The target is an anti-sigma factor antagonist from Eubacteriales.

Target sequence: MVYEVANGVLIYYLPEELDHYAADMLKRKTAHVFDEEEIRYLIFDFSKTQFMDSSGIGLITGRFRMVHDKGGCVYAVHVNETIDRILLMSGIYRILKKMDSLDAIKKEMVKGGYYE

Starting minibinder: MSEREKEALMDRLYRALKTALNGDDAAAFQRLMAENPGNPVFAAGFDRLMREYFREQRENGAQ

A model of the two together, with the target as the first chain:
Amino acid sequence: MVYEVANGVLIYYLPEELDHYAADMLKRKTAHVFDEEEIRYLIFDFSKTQFMDSSGIGLITGRFRMVHDKGGCVYAVHVNETIDRILLMSGIYRILKKMDSLDAIKKEMVKGGYYE
Amino acid sequence: MSEREKEALMDRLYRALKTALNGDDAAAFQRLMAENPGNPVFAAGFDRLMREYFREQRENGAQ
């Protein structure tokens, strides 16, 4: 599973290496989602990810702009120590929130009125 | 960009990136990134050095 979309929530299940090939593939596979649905919550799941370069940073920042312009929120989950350092040094935590789990994000969704 | 300028940029990038990835201060890297928006030499150098860093980390962690 590469991504999941339901009820305005898009989850990227990131691969082991988030490089140019993976980032481009994720962008292509999910372009239609932003045309067909207003994404209010965007989640990057790093469970399998061991490597990330400028292409991964670009995917995150590009998708943030698409979601933020419509008032949406962006999260990262299952961030290991190595990825955490890349996200920190790249300034990414200015535009997304690191969360402990998908359950923690669901609690944020309830507070924002997403789950009625 | 001259070869000398490329070499100077790569040297600065190597030092700043190593410092940031080792858990030390990332300010030098962040300044260098801000100074090089859209610079393909910077992006290519960053990606190469990131690949090298993570390859070394996997080799050390496999011990």

All structures and binding effects below are computed predictions, not measurements.

## Variant 1: F29W/Q30R/F46M

In binder helix 2, F29 and Q30 rest against target M89, and Q30 hydrogen-bonds to its backbone. F46, in helix 3, touches target D53, S54, I57 and M89.

This variant is predicted to lose much of the starting design's affinity, so it is dropped. It has no reliable docked structure. Reshaping so much around M89 probably spoils the fit, though no single substitution can be blamed.

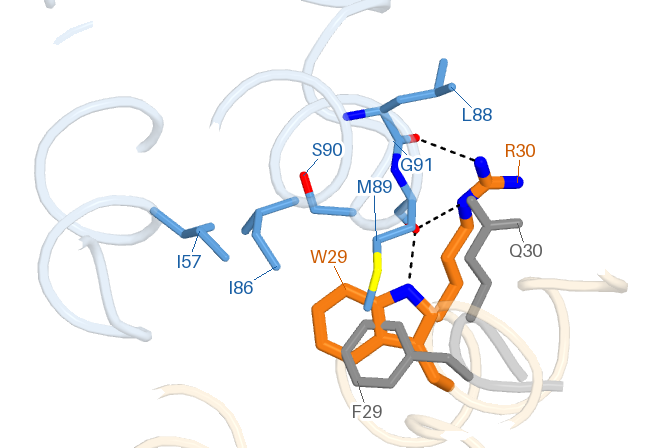
Q30R and F29W near target L88, M89 and S90, with old side chains gray, new ones orange and target residues blue. Here and below, any dashes link polar atoms that lie close in one sampled model; the description keeps to bonds found in a majority of the models.

## Variant 2: Q57M/A62I

Q57 and A62 lie late in binder helix 3, and neither has a steady target contact.

Taken as a pair, these substitutions appear to favor binding in the model, giving a new best design so far. M57 and I62 graze target T82, while binder Y53 gains contact with target T82 and I86, and binder M50 with target D53. The added hydrophobic surface may help this end of the helix settle.

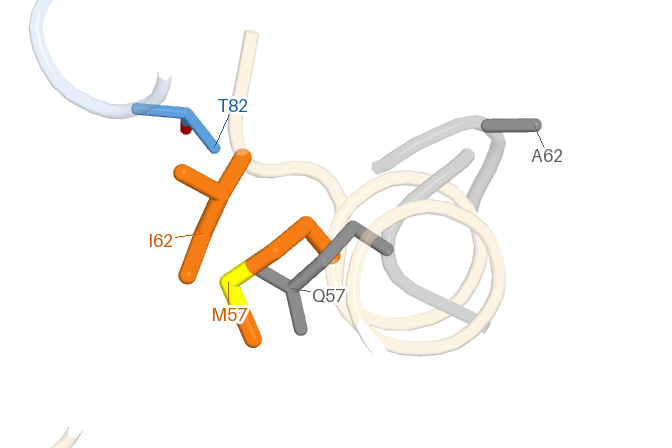
Q57M and A62I beside target T82.

## Variant 3: M50V/F54M

Both positions are in binder helix 3. M50 touches target D53 and I86, and F54 lies against target Q50, F51, T82, I83 and I86.

Provided both substitutions are present, the binder's predicted hold loosens sharply, and variant 2 stays ahead. The model cannot place the binder with certainty. Valine has less reach than methionine, and methionine lacks a flat ring, so the pair plausibly underfills this largely hydrophobic patch.

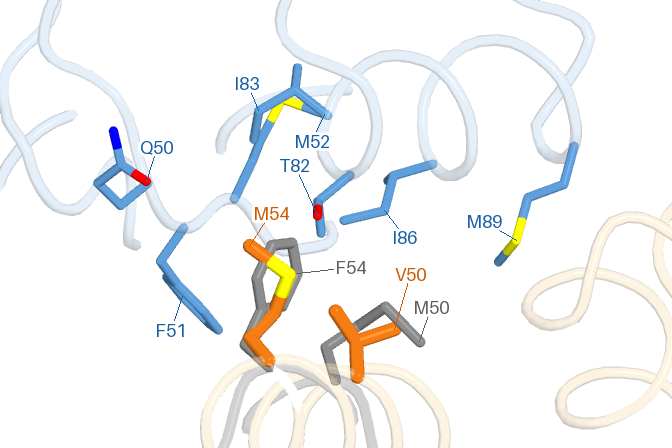
F54M and M50V with target F51, T82, I83 and I86.

## Variant 4: A26S/Q30E/Y53W

Binder A26 touches target M89, and Q30 hydrogen-bonds to the M89 backbone. Over in helix 3, Y53 leans on target T82 and I86.

If you make these substitutions, predicted binding goes down, so they are not kept. S26 still meets M89, but E30 only brushes target L88, M89 and R94, and W53 loses I86. Glutamate cannot donate a hydrogen bond to a backbone carbonyl as glutamine can, which may be part of the cost.

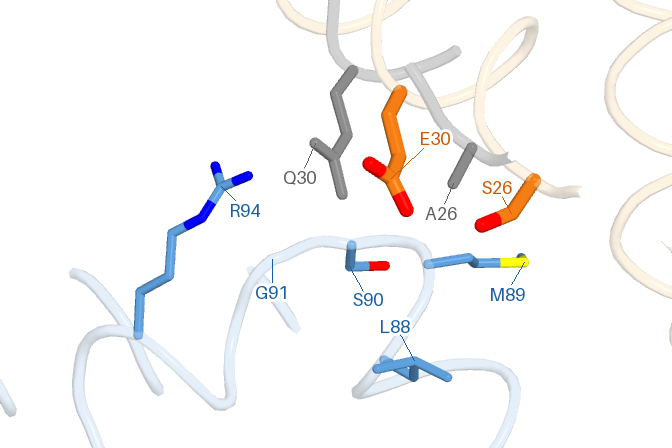
Q30E and A26S near target L88, M89 and R94.

## Variant 5: A26V/L49A

A26 in binder helix 2 sits against target M89. L49 in helix 3 makes no lasting target contact.

Given A26V/L49A, the model expects diminished binding, leaving variant 2 in front. V26 keeps M89, and hydrogen bonds to target R85 and L88 appear elsewhere. However, binder F46 loses target M89, M50 loses D53, and Y53 loses T82. Extra bulk at 26 or lost internal packing at 49 could be shifting helix 3.

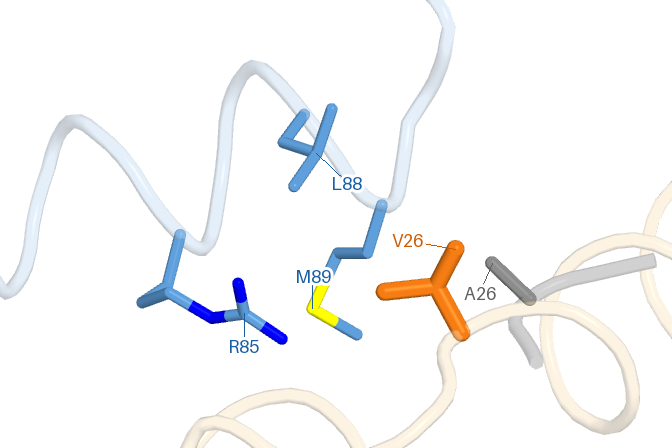
A26V with target R85, L88 and M89.

## Variant 6: F29I/M50K/I62M

Binder F29 contacts target M89, M50 contacts target D53 and I86, and I62 lightly touches target T82.

The variant shows far poorer predicted binding and is discarded. No dependable complex emerges. Lysine might seem a good partner for D53, but it would also bring a charge next to hydrophobic I86. That is one possible cause, and losing the ring at 29 is another.

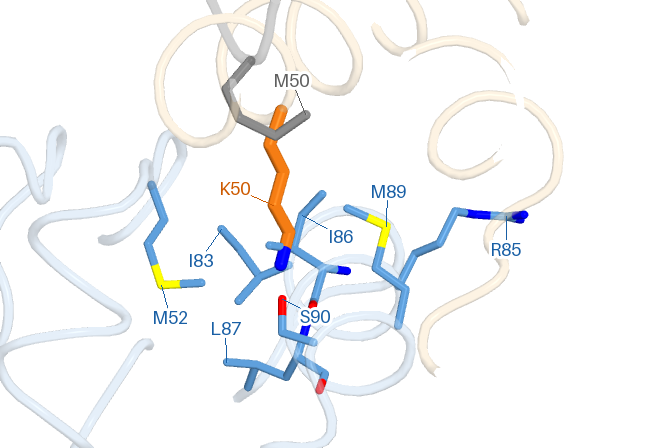
M50K near target M52, I86 and M89, with the variant laid onto the earlier design's pose.

## Variant 7: Y53W

This substitution from variant 4 now comes alone. Y53, in binder helix 3, spans target T82 and I86.

The Y53W variant is expected to lose affinity, so tyrosine stays. W53 retains T82 but not I86, and binder M50 loses target D53. The larger indole apparently fits this spot less well, which could also account for variant 4.

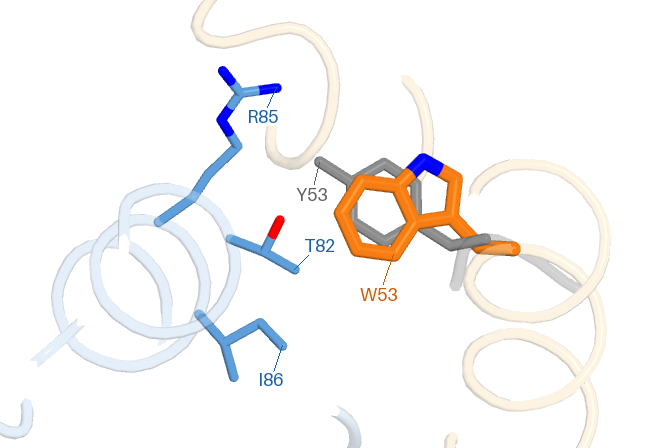
Y53W beside target T82, R85 and I86.

## Variant 8: F29Y/F46P

Binder F29 meets target M89 from helix 2, while F46 covers target D53, S54, I57 and M89 from helix 3.

Taken together, these substitutions appear to strongly disfavor binding in the model and are not carried forward. The binder's placement becomes uncertain. Proline removes a broad aromatic contact and tends to kink a helix, making it the likelier culprit, although the added hydroxyl at 29 is not tested separately.

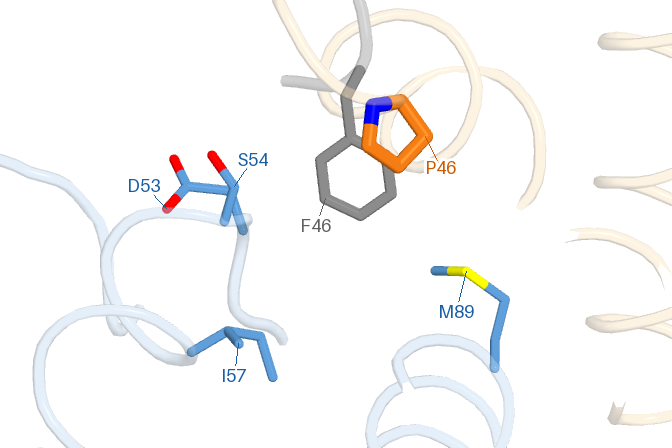
F46P with target D53, S54, I57 and M89.

## Variant 9: A43T/F54L

In binder helix 3, A43 just reaches target S54. F54 nestles among target Q50, F51, T82, I83 and I86.

With both substitutions present, the modelled hold on the target loosens greatly, and variant 2 remains the best design so far. T43 behaves much like alanine, but L54 keeps only F51, and binder Y53 comes away from T82 and I86. This suggests that hydrophobicity alone is not enough at 54, and that the ring's shape matters.

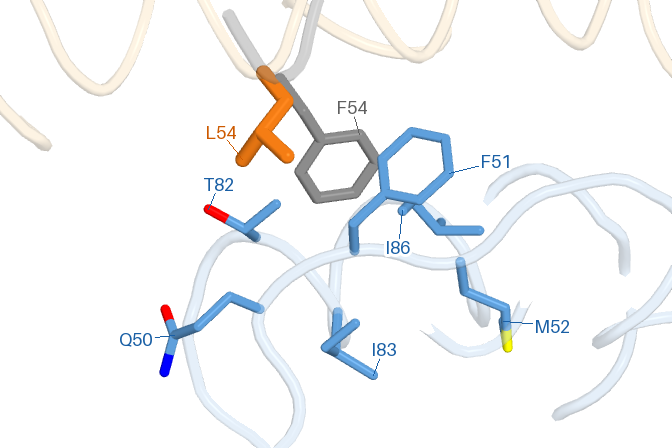
F54L among target Q50, F51, T82, I83 and I86.

## Variant 10: A20D/D47T

A20 in binder helix 1 touches target M89. D47 in helix 3 hydrogen-bonds to the side chain and backbone of target S54, despite lying near the like-charged target D53.

If you make A20D/D47T, computed binding falls steeply, so the pair is dropped. There is no trustworthy pose to inspect. Aspartate is a poor neighbor for methionine, and threonine may be unable to reproduce the bonds to S54.

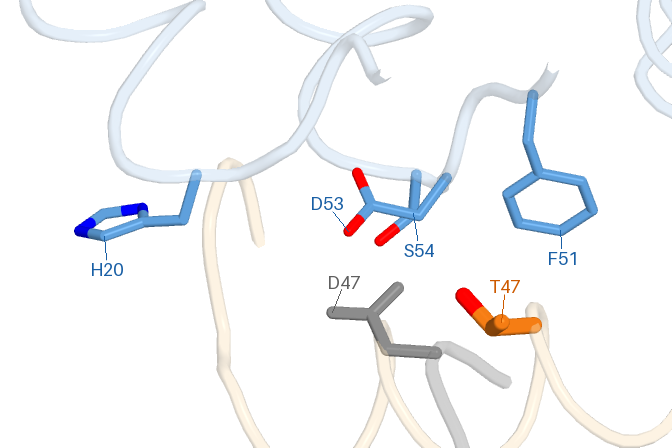
D47T near target H20, D53 and S54.

## Variant 11: Q63N

Q63 is the binder's last residue, in a short tail that skims target Q50, N80 and T82.

Given Q63N, the model expects improved binding, and this becomes the best design so far. N63 forms hydrogen bonds with T82, including a backbone-to-backbone bond. The shorter side chain may let the tail lie closer to the target.

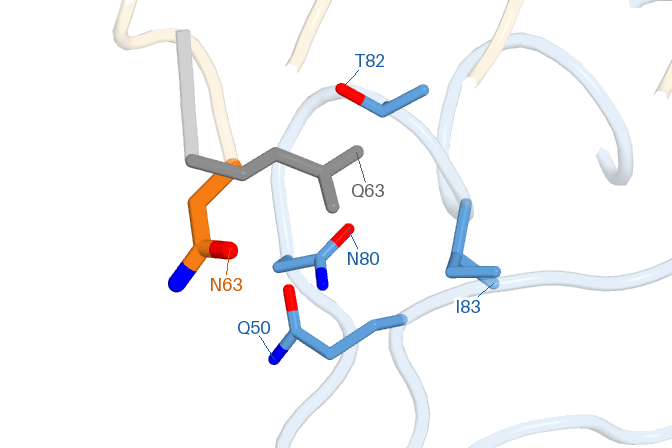
Q63N with target Q50, N80, T82 and I83.

## Variant 12: L21Y/D47I/R51H

Binder L21 touches target M89, and its backbone hydrogen-bonds to target R85. In helix 3, D47 bonds to target H20 and S54, while R51 forms salt bridges with target E17 and D19 and lies against F51.

The variant shows much poorer predicted binding, so variant 11 stands. The model finds no convincing arrangement. Isoleucine has no side-chain hydrogen bonds to offer and histidine is short and mostly neutral, so this polar cluster probably breaks up. The part played by L21Y is unknown.

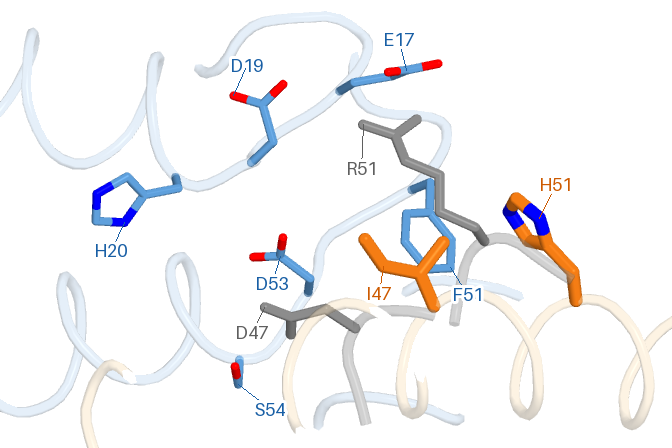
D47I and R51H near target E17, D19, H20 and S54.

## Variant 13: Y14K/P37E

Y14 is in binder helix 1 and P37 is in a loop. Neither touches the target consistently.

This variant is predicted to lose affinity and is set aside. E37 makes glancing contact with target R65, while binder N63 loses its bonds to target T82. The local contacts do not explain that distant loss.

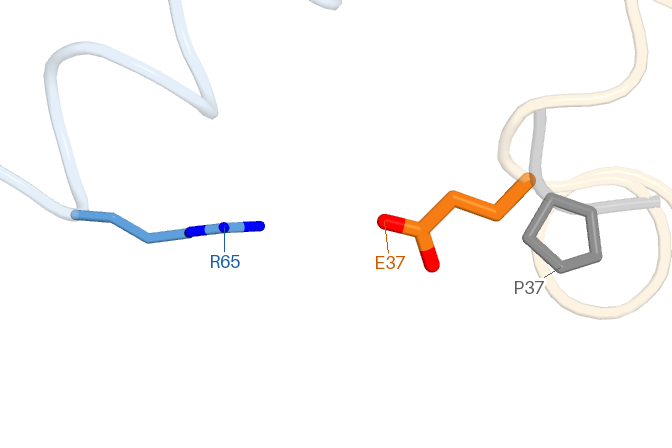
P37E beside target R65.

## Variant 14: D24G

D24 sits in the loop between binder helices 1 and 2, without a steady target partner.

Taken on its own, D24G appears to disfavor binding in the model, so aspartate stays. The G24 backbone hydrogen-bonds to target R85, but binder M50 loses target D53, and binder Y53 loses T82 and I86. A more flexible loop may alter how the helices sit.

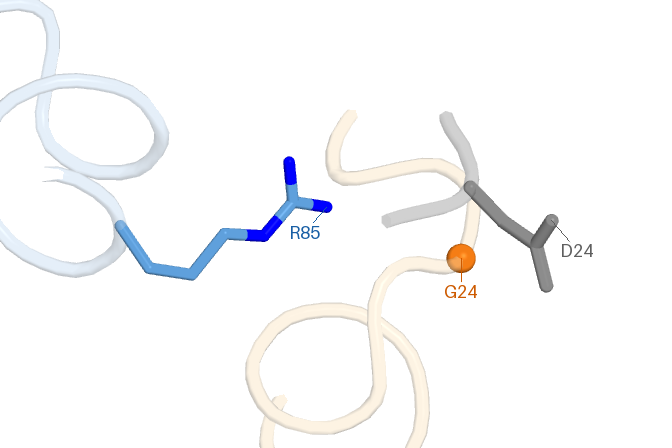
D24G next to target R85.

## Variant 15: F29L/R51W

Binder F29 rests on target M89. R51 pairs with the acidic target residues E17 and D19 and also contacts F51.

Provided F29L/R51W is present, the predicted hold loosens markedly, and variant 11 keeps its place. L29 still meets M89. W51 touches E17 and F51 and hydrogen-bonds to target D53, but the salt bridges are gone, and binder Y53 leaves T82 and I86. A bulky neutral ring seems a poor exchange for arginine here, although F29L may contribute.

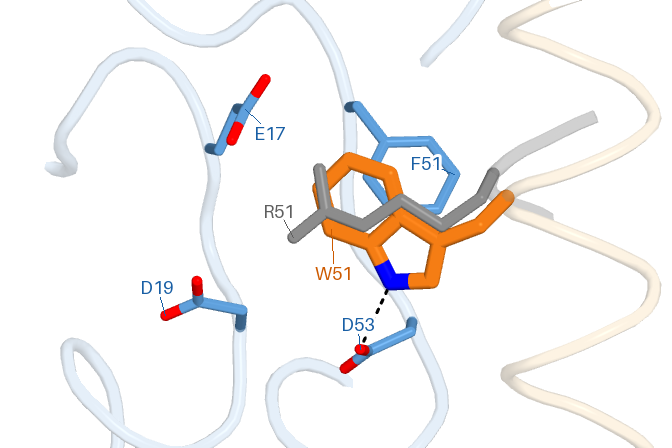
R51W with target E17, D19, F51 and D53.

## Variant 16: D11R/A26V/D47N

Binder D11, in helix 1, has no stable target contact, and A26 touches target M89. D47 bonds to target H20 and S54, close to the negative charge of target D53.

If you make all three substitutions, modelled binding drops a long way, so none is kept. N47 removes the like-charge pairing and retains S54, but loses H20. V26 still touches M89, while binder M50 loses target D53 and Y53 loses T82, as in variant 5. That repeat casts some suspicion on A26V, so D47N cannot be judged alone.

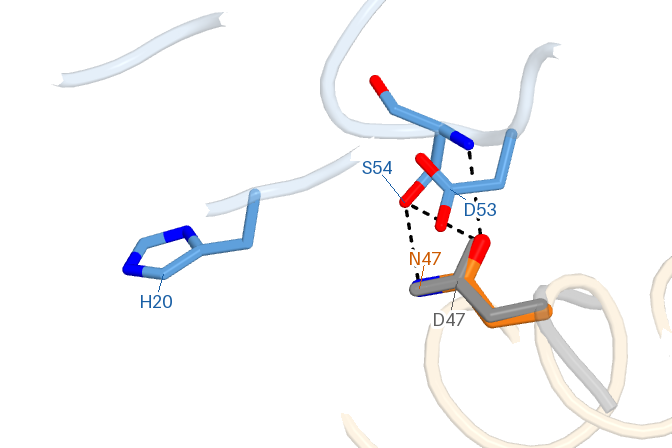
D47N with target H20, D53 and S54.

## Variant 17: M10A/L13Y/A16Q

M10, L13 and A16 all belong to binder helix 1, and none makes steady contact with the target.

Given these substitutions, the model expects greatly improved binding, making this the best design so far. The new side chains also stay off the target. Elsewhere, binder D24 gains a salt bridge with target R85, F29 reaches S90, and Q30 bonds to the L88 backbone, while binder L17, A20 and F46 lose M89. Repacking inside the binder may be reseating the interface, but the credit belongs to the set.

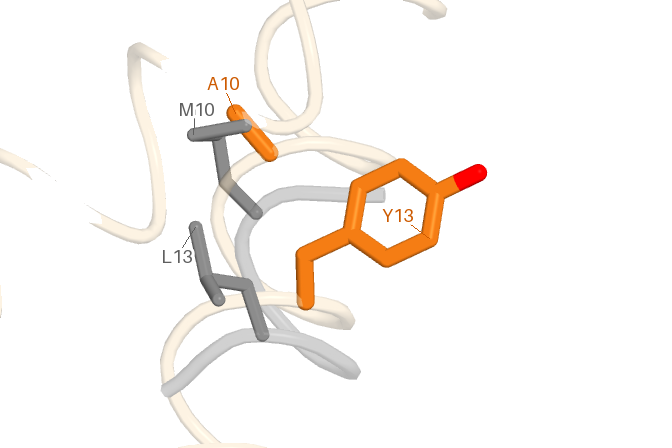
M10A and L13Y, with the old binder laid onto the new pose and no target residue close enough to draw.

## Variant 18: A20F/F29L/F54A

Binder A20 now only grazes target M89, and F29 contacts M89 and S90. F54 touches target Q50, F51, M52, T82, I83 and I86.

The variant shows poorer predicted binding than variant 17 and is dropped. F20 still only grazes M89, L29 loses S90, and A54 keeps just F51. The binder's C-terminal end gains contacts with target N80 and E81, which apparently cannot offset the lost aromatic packing.

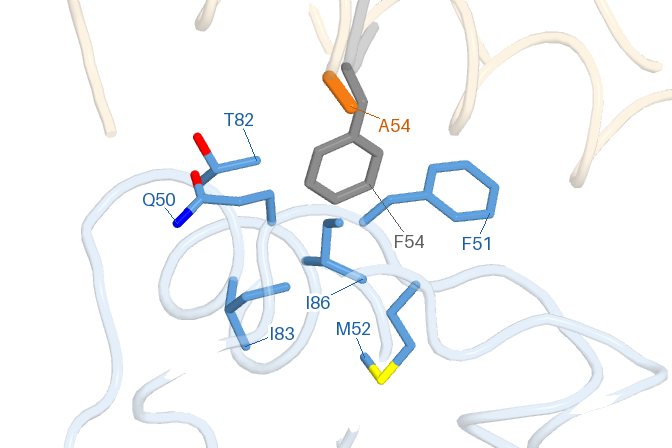
F54A among target F51, M52, T82, I83 and I86.

## What the predictions favor

The best design overall is variant 17, which carries M10A/L13Y/A16Q/Q57M/A62I/Q63N. Its modelled interface is confident, and it is predicted to bind far better than the starting design.

Final sequence: MSEREKEALADRYYRQLKTALNGDDAAAFQRLMAENPGNPVFAAGFDRLMREYFREMRENGIN

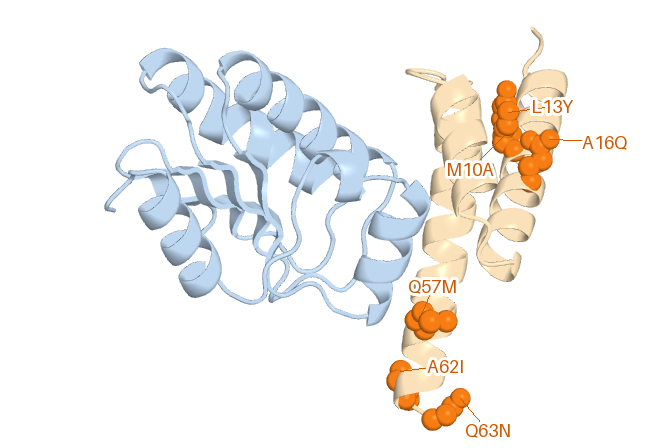
The final complex, with the target pale blue, the binder pale orange and side chains that differ from the start as orange spheres.

The predictions favor hydrophobic cover for target M89 and S90, supplied by binder L21, a small A26, an aromatic F29 and M33. Around that cover, the amide of binder Q30 bonds to the target's L88 and M89 backbone and to R94, and the acidic D24 pairs with target R85.

Along helix 3, the target's F51, T82, I83 and I86 patch suits a flexible, nonpolar M50, a phenylalanine at 54 and tyrosine rather than tryptophan at 53, with M57 adding contact at T82. Binder F46 covers target S54 and I57, and D47 supplies hydrogen bonds to S54. Arginine remains the preferred choice at 51, although neither its salt bridges nor the N63 hydrogen bonds are evident in the final interface.

The predictions argue against shrinking F54, replacing F29 or F46, putting charge at 20 or 50, enlarging A26, or giving up the aspartates at 24 and 47. Only Y53W and D24G were unfavorable as single substitutions, so the other cautions are inferred from combinations. The favorable changes all came at the edge of the interface or away from it, with the central side chains left intact.